The binder covers a surface of the gammaproteobacterial nucleoside diphosphate kinase regulator where β-strands meet loops and short stretches of helix. Aromatic, aliphatic and proline side chains lie here among charged groups and accessible backbone. All structures and binding effects described here come from computation, and none has been measured in a laboratory.

Target sequence: MPFPRSVLLGQQDLNRIEALLRRSKADDYRQLFDELDAATVMPDHLLPRDVVVMNSRVTFVDLDTGFESAVKLVYPDEAGAAAGNVSILAPVGAALLGLRVGESIEWPLPGGGRRRLEVVSQERQ

Starting binder, a helical miniprotein of 90 residues: MSSEERYERALEEVREVFEALEERAKAKGRRRAVELLDRAQDLVILLIPPEEFEDYSPREKIEEVLRILRELAEQNPEQFAPILEVLDEA

Here is the predicted structure of the unmutated complex.
Amino acid sequence: MPFPRSVLLGQQDLNRIEALLRRSKADDYRQLFDELDAATVMPDHLLPRDVVVMNSRVTFVDLDTGFESAVKLVYPDEAGAAAGNVSILAPVGAALLGLRVGESIEWPLPGGGRRRLEVVSQERQ
Amino acid sequence: MSSEERYERALEEVREVFEALEERAKAKGRRRAVELLDRAQDLVILLIPPEEFEDYSPREKIEEVLRILRELAEQNPEQFAPILEVLDEA
Repeated sequence: MPFPRSVLLGQQDLNRIEALLRRSKADDYRQLFDELDAATVMPDHLLPRDVVVMNSRVTFVDLDTGFESAVKLVYPDEAGAAAGNVSILAPVGAALLGLRVGESIEWPLPGGGRRRLEVVSQERQ
Repeated sequence: MSSEERYERALEEVREVFEALEERAKAKGRRRAVELLDRAQDLVILLIPPEEFEDYSPREKIEEVLRILRELAEQNPEQFAPILEVLDEA
């Protein structure tokens, strides 16, 4: 363990995501469960302002290709509501939640390999 | 089925859509578009929630992949202009 980057998470987002996952097939979202279990959870008012939270609009870069993308991190029932909405259940949503601007994370791909993503900016909505 | 197995199936289905786009781009001599499609594929799969995607019809799966790729391309227009040309074809 050089430590996996422990993400930061507000109590309200933790509660809502756990409720979502209880309604889902538990095995479907193992990495998200593991990330939540390892997260540093704090009262919402103590969470640094540059932390990606639910409903953030996040610009990130795929460090392996240089591609930038902007997404709004939402719950699944909102994923189709607007262009750029990405469900927390999508792998990129799970990877970005709780990161701070300038931080990066390696996220595994099916079949091996990892994709490195870095948060360039975020704006809470 | 585990989330890893769903993700691998989703990856295979995404790859099939990308192979069709690549064949179309190759037929038109658009080598840059083929290279960009290869590199974008992995990011597109990370944007897909595997549980929801598995429940889509084959047509809906194709439409969802194309929607995601277009959004990615529109956010990166200098790099993705060759892909947008492929996507805009009738």

Each step mutates the binder and is compared with the parent sequence, the best design up to that point.

Step 1 changes Asp42 to Val and Phe80 to Trp, and predicted affinity decreases. In the parent sequence, Asp42 in helix 2 forms a salt bridge with target Arg115, and Phe80 in helix 5 rests against target Phe67. The variant cannot be placed reliably on the target, and the effects of the two mutations cannot be separated.

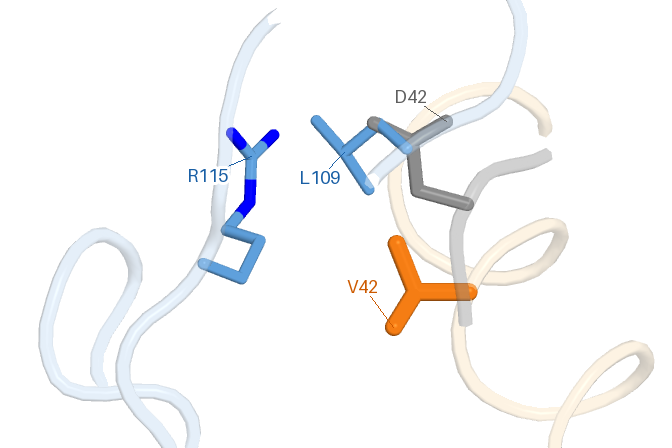
Binder Asp42 to Val, with the old side chain in gray, the new one in orange, and target Leu109 and Arg115 in blue. Throughout, dashed lines are the polar contacts of just the one model drawn; a bond that most other predictions lack is treated as absent in the text.

In step 2, Asn76 to Arg, computed binding goes down. Asn76, in the loop after helix 4, hydrogen bonds to the backbone of target Glu68. A long arginine may be unable to make this short-range bond, although the variant's binding geometry is uncertain.

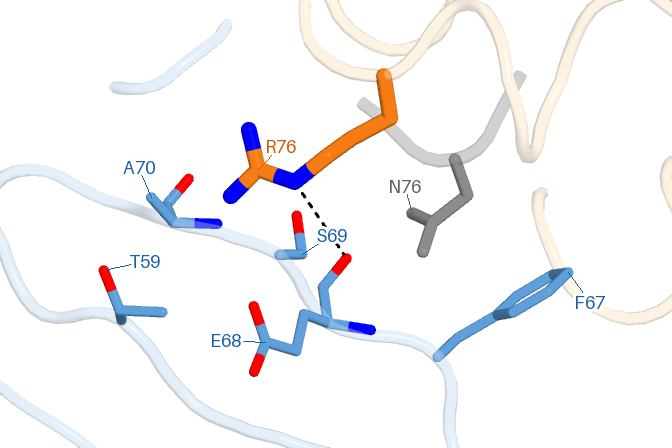
Binder Asn76 to Arg, near target Phe67, Glu68 and Ser69.

Step 3, Leu46 to Pro, is predicted to destabilize the complex. Leu46 in helix 2 lies against target Pro91, Leu109 and Arg115, and its backbone hydrogen bonds to that of target Val92. No dependable model of the variant complex emerges, but proline probably distorts the helix and removes nonpolar contact.

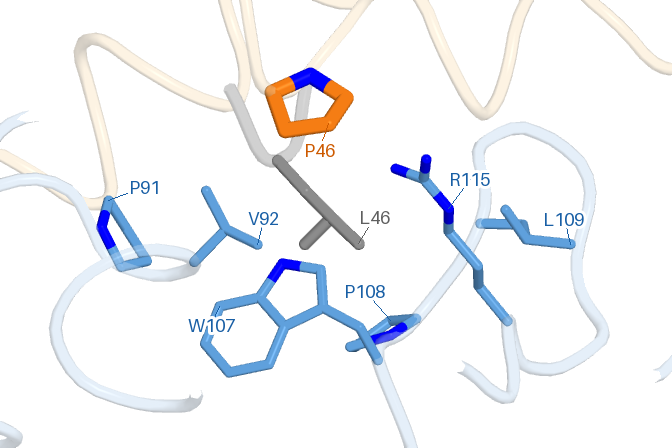
Binder Leu46 to Pro, with target Pro91, Val92, Leu109 and Arg115.

Step 4 changes Glu8 to Asp, and predicted affinity is essentially unchanged. The shorter side chain in helix 1 only grazes target Pro110, which Glu8 contacts, and binder Gln75 loses a hydrogen bond to target Ser69. Neither contact appears to contribute much, and the parent sequence keeps Glu8.

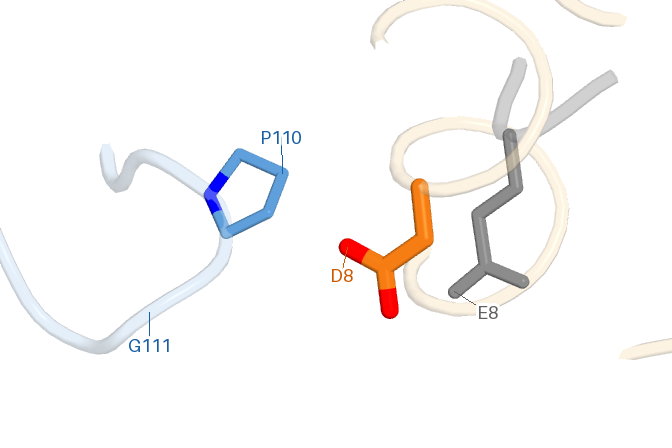
Binder Glu8 to Asp, beside target Pro110 and Gly111.

With Ile45 to Glu in step 5, computed binding goes down. Ile45 in helix 2 makes only marginal contact with target Pro91 and Leu109. A charge may be poorly tolerated beside these nonpolar residues, but the variant's position is too uncertain to confirm this.

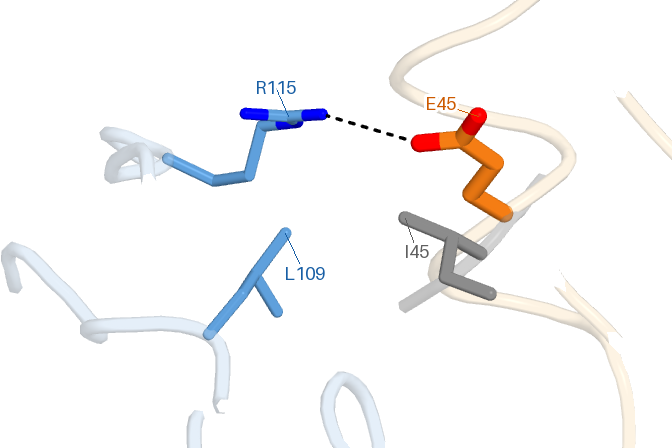
Binder Ile45 to Glu, with target Leu109 and Arg115.

Step 6 changes Leu47 to Phe, and predicted affinity increases greatly. Leu47 in helix 2 contacts only target Val92, whereas the ring also reaches target Phe60, Val71 and Val86. It probably fills a hydrophobic pocket that leucine leaves partly empty. Nearby, binder Leu43 shifts from target Phe60 to Phe67, and binder Leu46 gains packing against target Val92 and Leu117. Phe47 is carried forward.

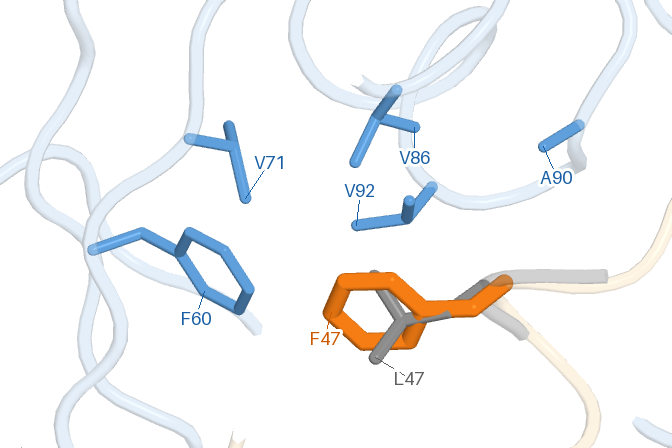
Binder Leu47 to Phe, with target Phe60, Val71, Val86 and Val92.

In step 7, Gln75 to Glu, predicted affinity decreases. This helix 4 position keeps its hydrogen bond to the backbone of target Ala70 and gains one to target Ser69, but no longer packs against Ala70. The added bond apparently does not make up for the lost packing or for the placement of the new charge.

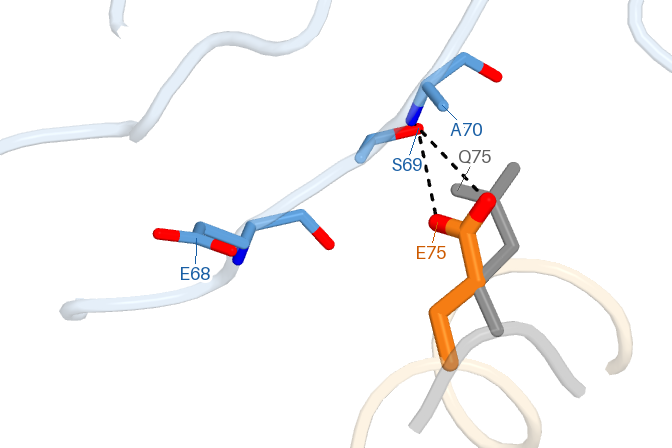
Binder Gln75 to Glu, beside target Glu68, Ser69 and Ala70.

Leu43 to Asp, in step 8, is predicted to destabilize the complex. The aspartate in helix 2 keeps contact with target Phe67 and forms a salt bridge with target Arg115, but binder Asp42 loses its own bridge to that arginine. The new charge also lies close to target Asp62, so the mutation seems to exchange one ion pair for another while adding repulsion.

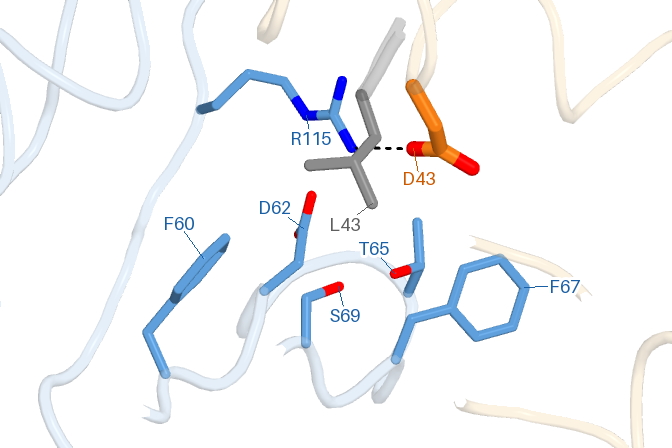
Binder Leu43 to Asp, with target Asp62, Phe67 and Arg115.

Step 9 combines Tyr7 to Leu with Arg39 to Tyr, and computed binding goes down. In helix 1, Leu7 retains contact with target Pro110 but loses target Pro91. In helix 2, Tyr39 trades a hydrogen bond to the backbone of target Thr65 for one to target Asp62 and broader packing. Binder Leu11 and Leu46 also lose contacts. The losses may outweigh the gains, but neither mutation can be blamed alone.

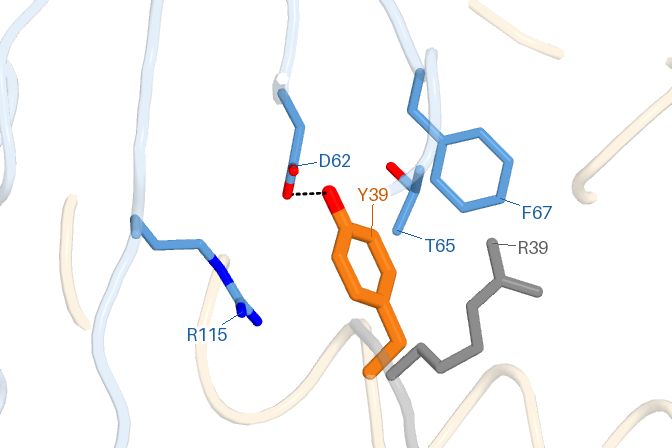
Binder Arg39 to Tyr, with target Asp62, Thr65, Phe67 and Arg115.

In step 10, Gln75 to Phe, predicted affinity decreases sharply. The ring lies along target Glu68, Ser69 and Ala70 but cannot hydrogen bond to the Ala70 backbone, and binder Asn76 loses its bond to the Glu68 backbone. This strand appears to need polar partners more than nonpolar cover.

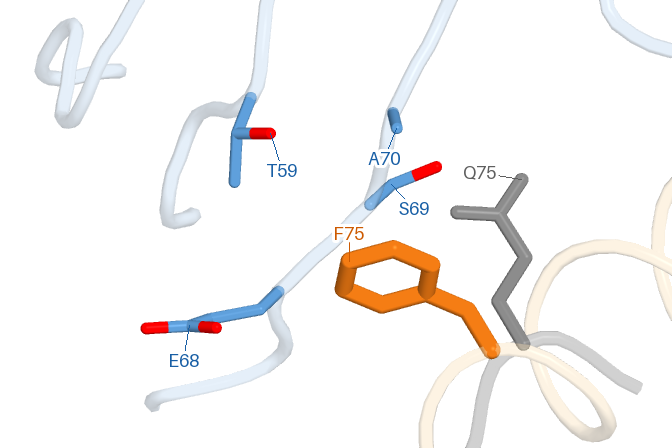
Binder Gln75 to Phe, along target Glu68, Ser69 and Ala70.

Step 11 changes Leu11 to Ser, and computed binding goes up. Both residues contact target Pro110 from helix 1, but with serine present, binder Tyr7 gains a hydrogen bond to the backbone of target Pro108. The smaller side chain may give the tyrosine, one helical turn away, room to settle. Ser11 joins the parent sequence.

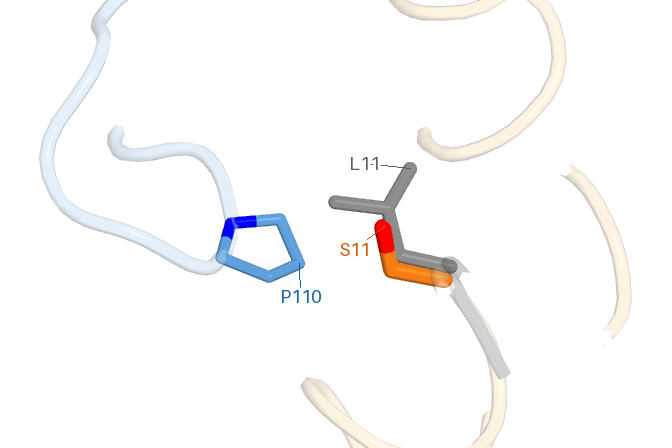
Binder Leu11 to Ser, next to target Pro110.

Step 12, Tyr7 to Asn, is predicted to destabilize the complex. Tyrosine spans target Pro91, Leu109 and Pro110 and bonds to the Pro108 backbone, while asparagine retains only the Pro110 contact. A small amide likely lacks both the reach and the flat aromatic face that suits proline rings.

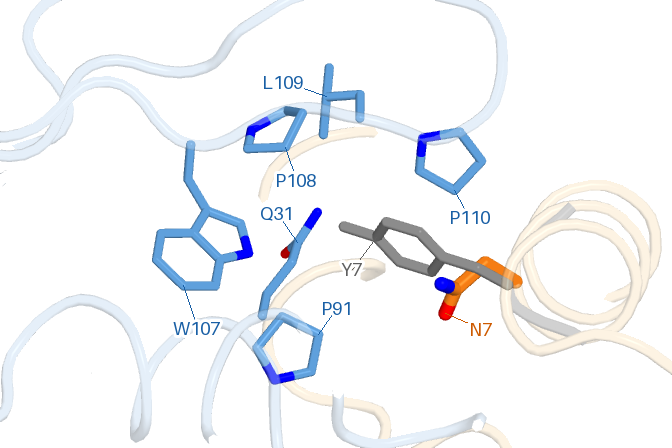
Binder Tyr7 to Asn, with target Pro91, Pro108, Leu109 and Pro110.

With Asp42 to Phe in step 13, computed binding goes down steeply. The ring contacts target Leu109, Arg115 and Leu117, but the salt bridge to Arg115 is gone and binder Leu46 loses contact with target Leu109. Added hydrophobic bulk seems a poor substitute for the ion pair, and it may crowd Leu46.

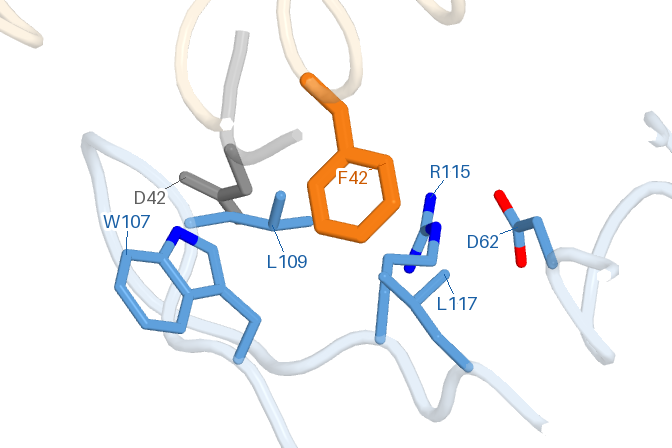
Binder Asp42 to Phe, with target Leu109, Arg115 and Leu117.

Step 14 pairs Arg32 to Glu with Gln75 to Asp, and the combination is predicted to stabilize the complex. Position 32 in helix 2 has no persistent target contact before or after. Asp75 keeps the hydrogen bond to the backbone of target Ala70 and the contact with target Ser69, though it no longer packs against Ala70. Binder Leu43 gains contact with target Asp62. This step alone does not apportion the benefit, and both mutations are carried forward.

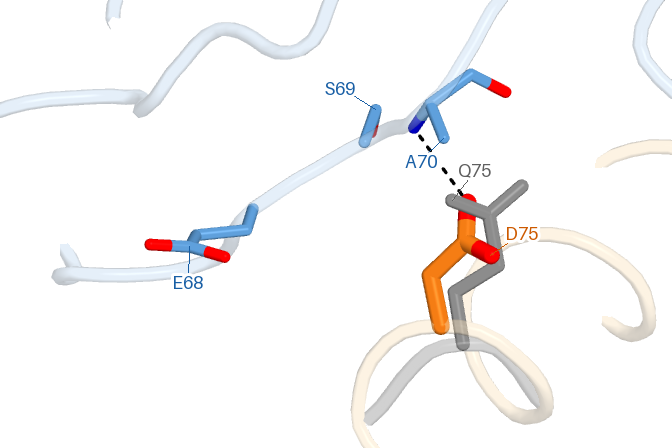
Binder Gln75 to Asp, beside target Glu68, Ser69 and Ala70.

Step 15 changes Leu46 to Tyr and Gln79 to Tyr, and predicted affinity decreases greatly. Tyr46 adds hydrogen bonds to the backbone of target Trp107 and Arg115 but gives up contact with target Pro91. Position 79 in helix 5 touches target Phe67 either way. A bulky, polar ring may fit the leucine site poorly, although a cost from Tyr79 cannot be excluded.

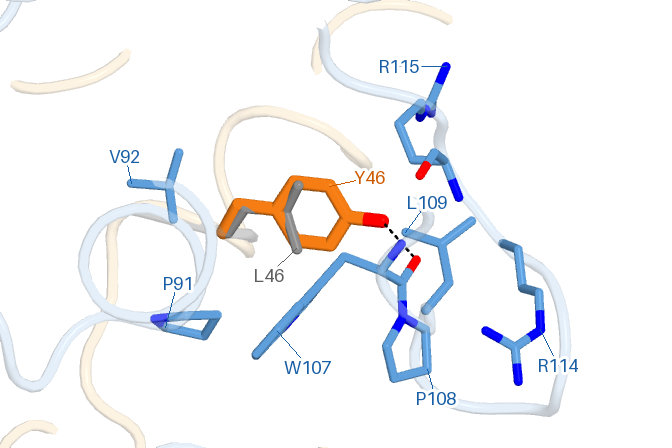
Binder Leu46 to Tyr, with target Pro91, Trp107, Leu109 and Arg115.

Leu72 to Asp, in step 16, is predicted to destabilize the complex severely. Leu72 in helix 4 rests on target Phe67, whereas aspartate leaves that ring and only brushes target Ser69. The likely cost is replacing a hydrophobic contact with a charge that has no partner on the target.

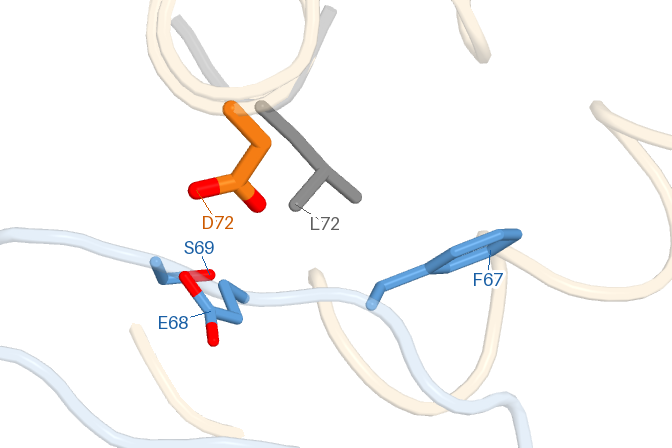
Binder Leu72 to Asp, near target Phe67, Glu68 and Ser69.

In step 17, Arg6 to Glu, computed binding stays about the same. Arg6 in helix 1 forms a salt bridge with target Asp28 but also lies near the positive target Lys25. Glutamate gives up both interactions and sits near the like charge of Asp28. The contacts do not fully explain the neutral result, though water may screen these charges. Arg6 is retained.

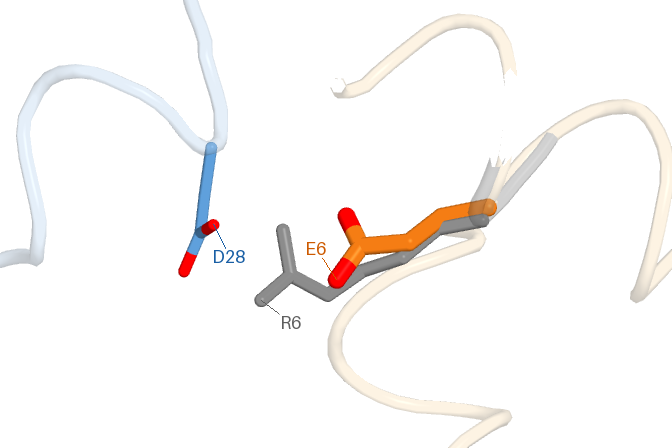
Binder Arg6 to Glu, near target Asp28.

Step 18 changes Phe47 to Gly, and predicted affinity decreases sharply. Glycine has no side chain to offer target Phe60, Val71, Val86 and Val92, and the variant has no well-defined binding mode. An emptied pocket is the probable cause, perhaps together with a more flexible helix.

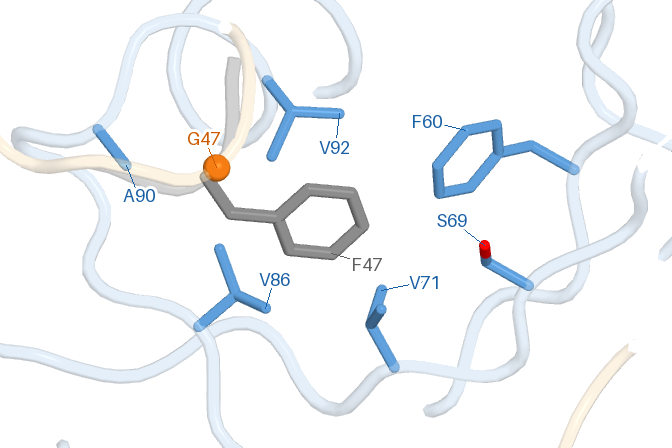
Binder Phe47 to Gly, overlaid on the pose of the parent sequence, with target Phe60, Val71, Val86 and Val92.

In step 19, Asp75 to Gln, computed binding goes down. Glutamine keeps the hydrogen bond to the backbone of target Ala70 but packs against that residue instead of Ser69. Binder Leu43 and Asn76 lose contact with target Asp62 and Phe67, respectively. Because Glu32 remains, this reversal isolates a benefit from Asp75. Glutamate is unfavorable in step 7, so the short side chain probably matters, and charge alone is not enough.

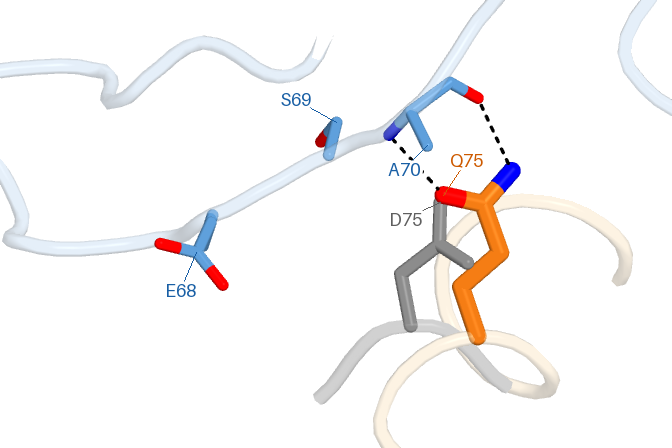
Binder Asp75 to Gln, beside target Glu68, Ser69 and Ala70.

The best design is the one from step 14, which carries Leu11 to Ser, Arg32 to Glu, Leu47 to Phe and Gln75 to Asp. Its predicted affinity is far higher than that of the starting binder, and its interface is modelled with confidence.

Final sequence: MSSEERYERASEEVREVFEALEERAKAKGRREAVELLDRAQDLVILFIPPEEFEDYSPREKIEEVLRILRELAEDNPEQFAPILEVLDEA

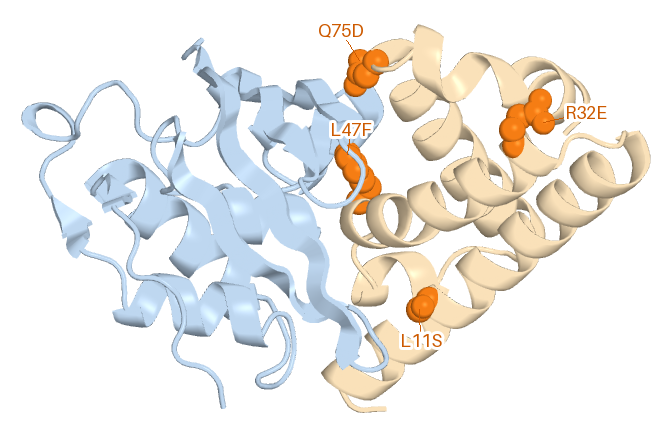
The final complex, with the target in pale blue, the binder in pale orange, and side chains that differ from the start as orange spheres.

The predictions favor a hydrophobic center on binder helix 2, with phenylalanine at position 47 against target Phe60, Val71, Val86 and Val92, and leucine at 46 against target Pro91 and Leu109. They also favor nonpolar side chains at binder positions 43 and 72 over target Phe67, and an aspartate at 42 paired with target Arg115. On one flank, binder Tyr7, helped by a small serine at 11, covers target Pro91 and Pro110 and bonds to the Pro108 backbone. On the other, the short polar side chains of binder Asp75 and Asn76 bond to the backbone of a target strand. Binder positions 6 and 8 tolerate the mutations tried.

The predictions disfavor acidic residues at binder positions 43, 45 and 72, proline at 46, glycine at 47, and bulky replacements for the polar residues at 42, 75 and 76. A new hydrogen bond or salt bridge tends not to improve computed binding when it comes at the expense of existing packing.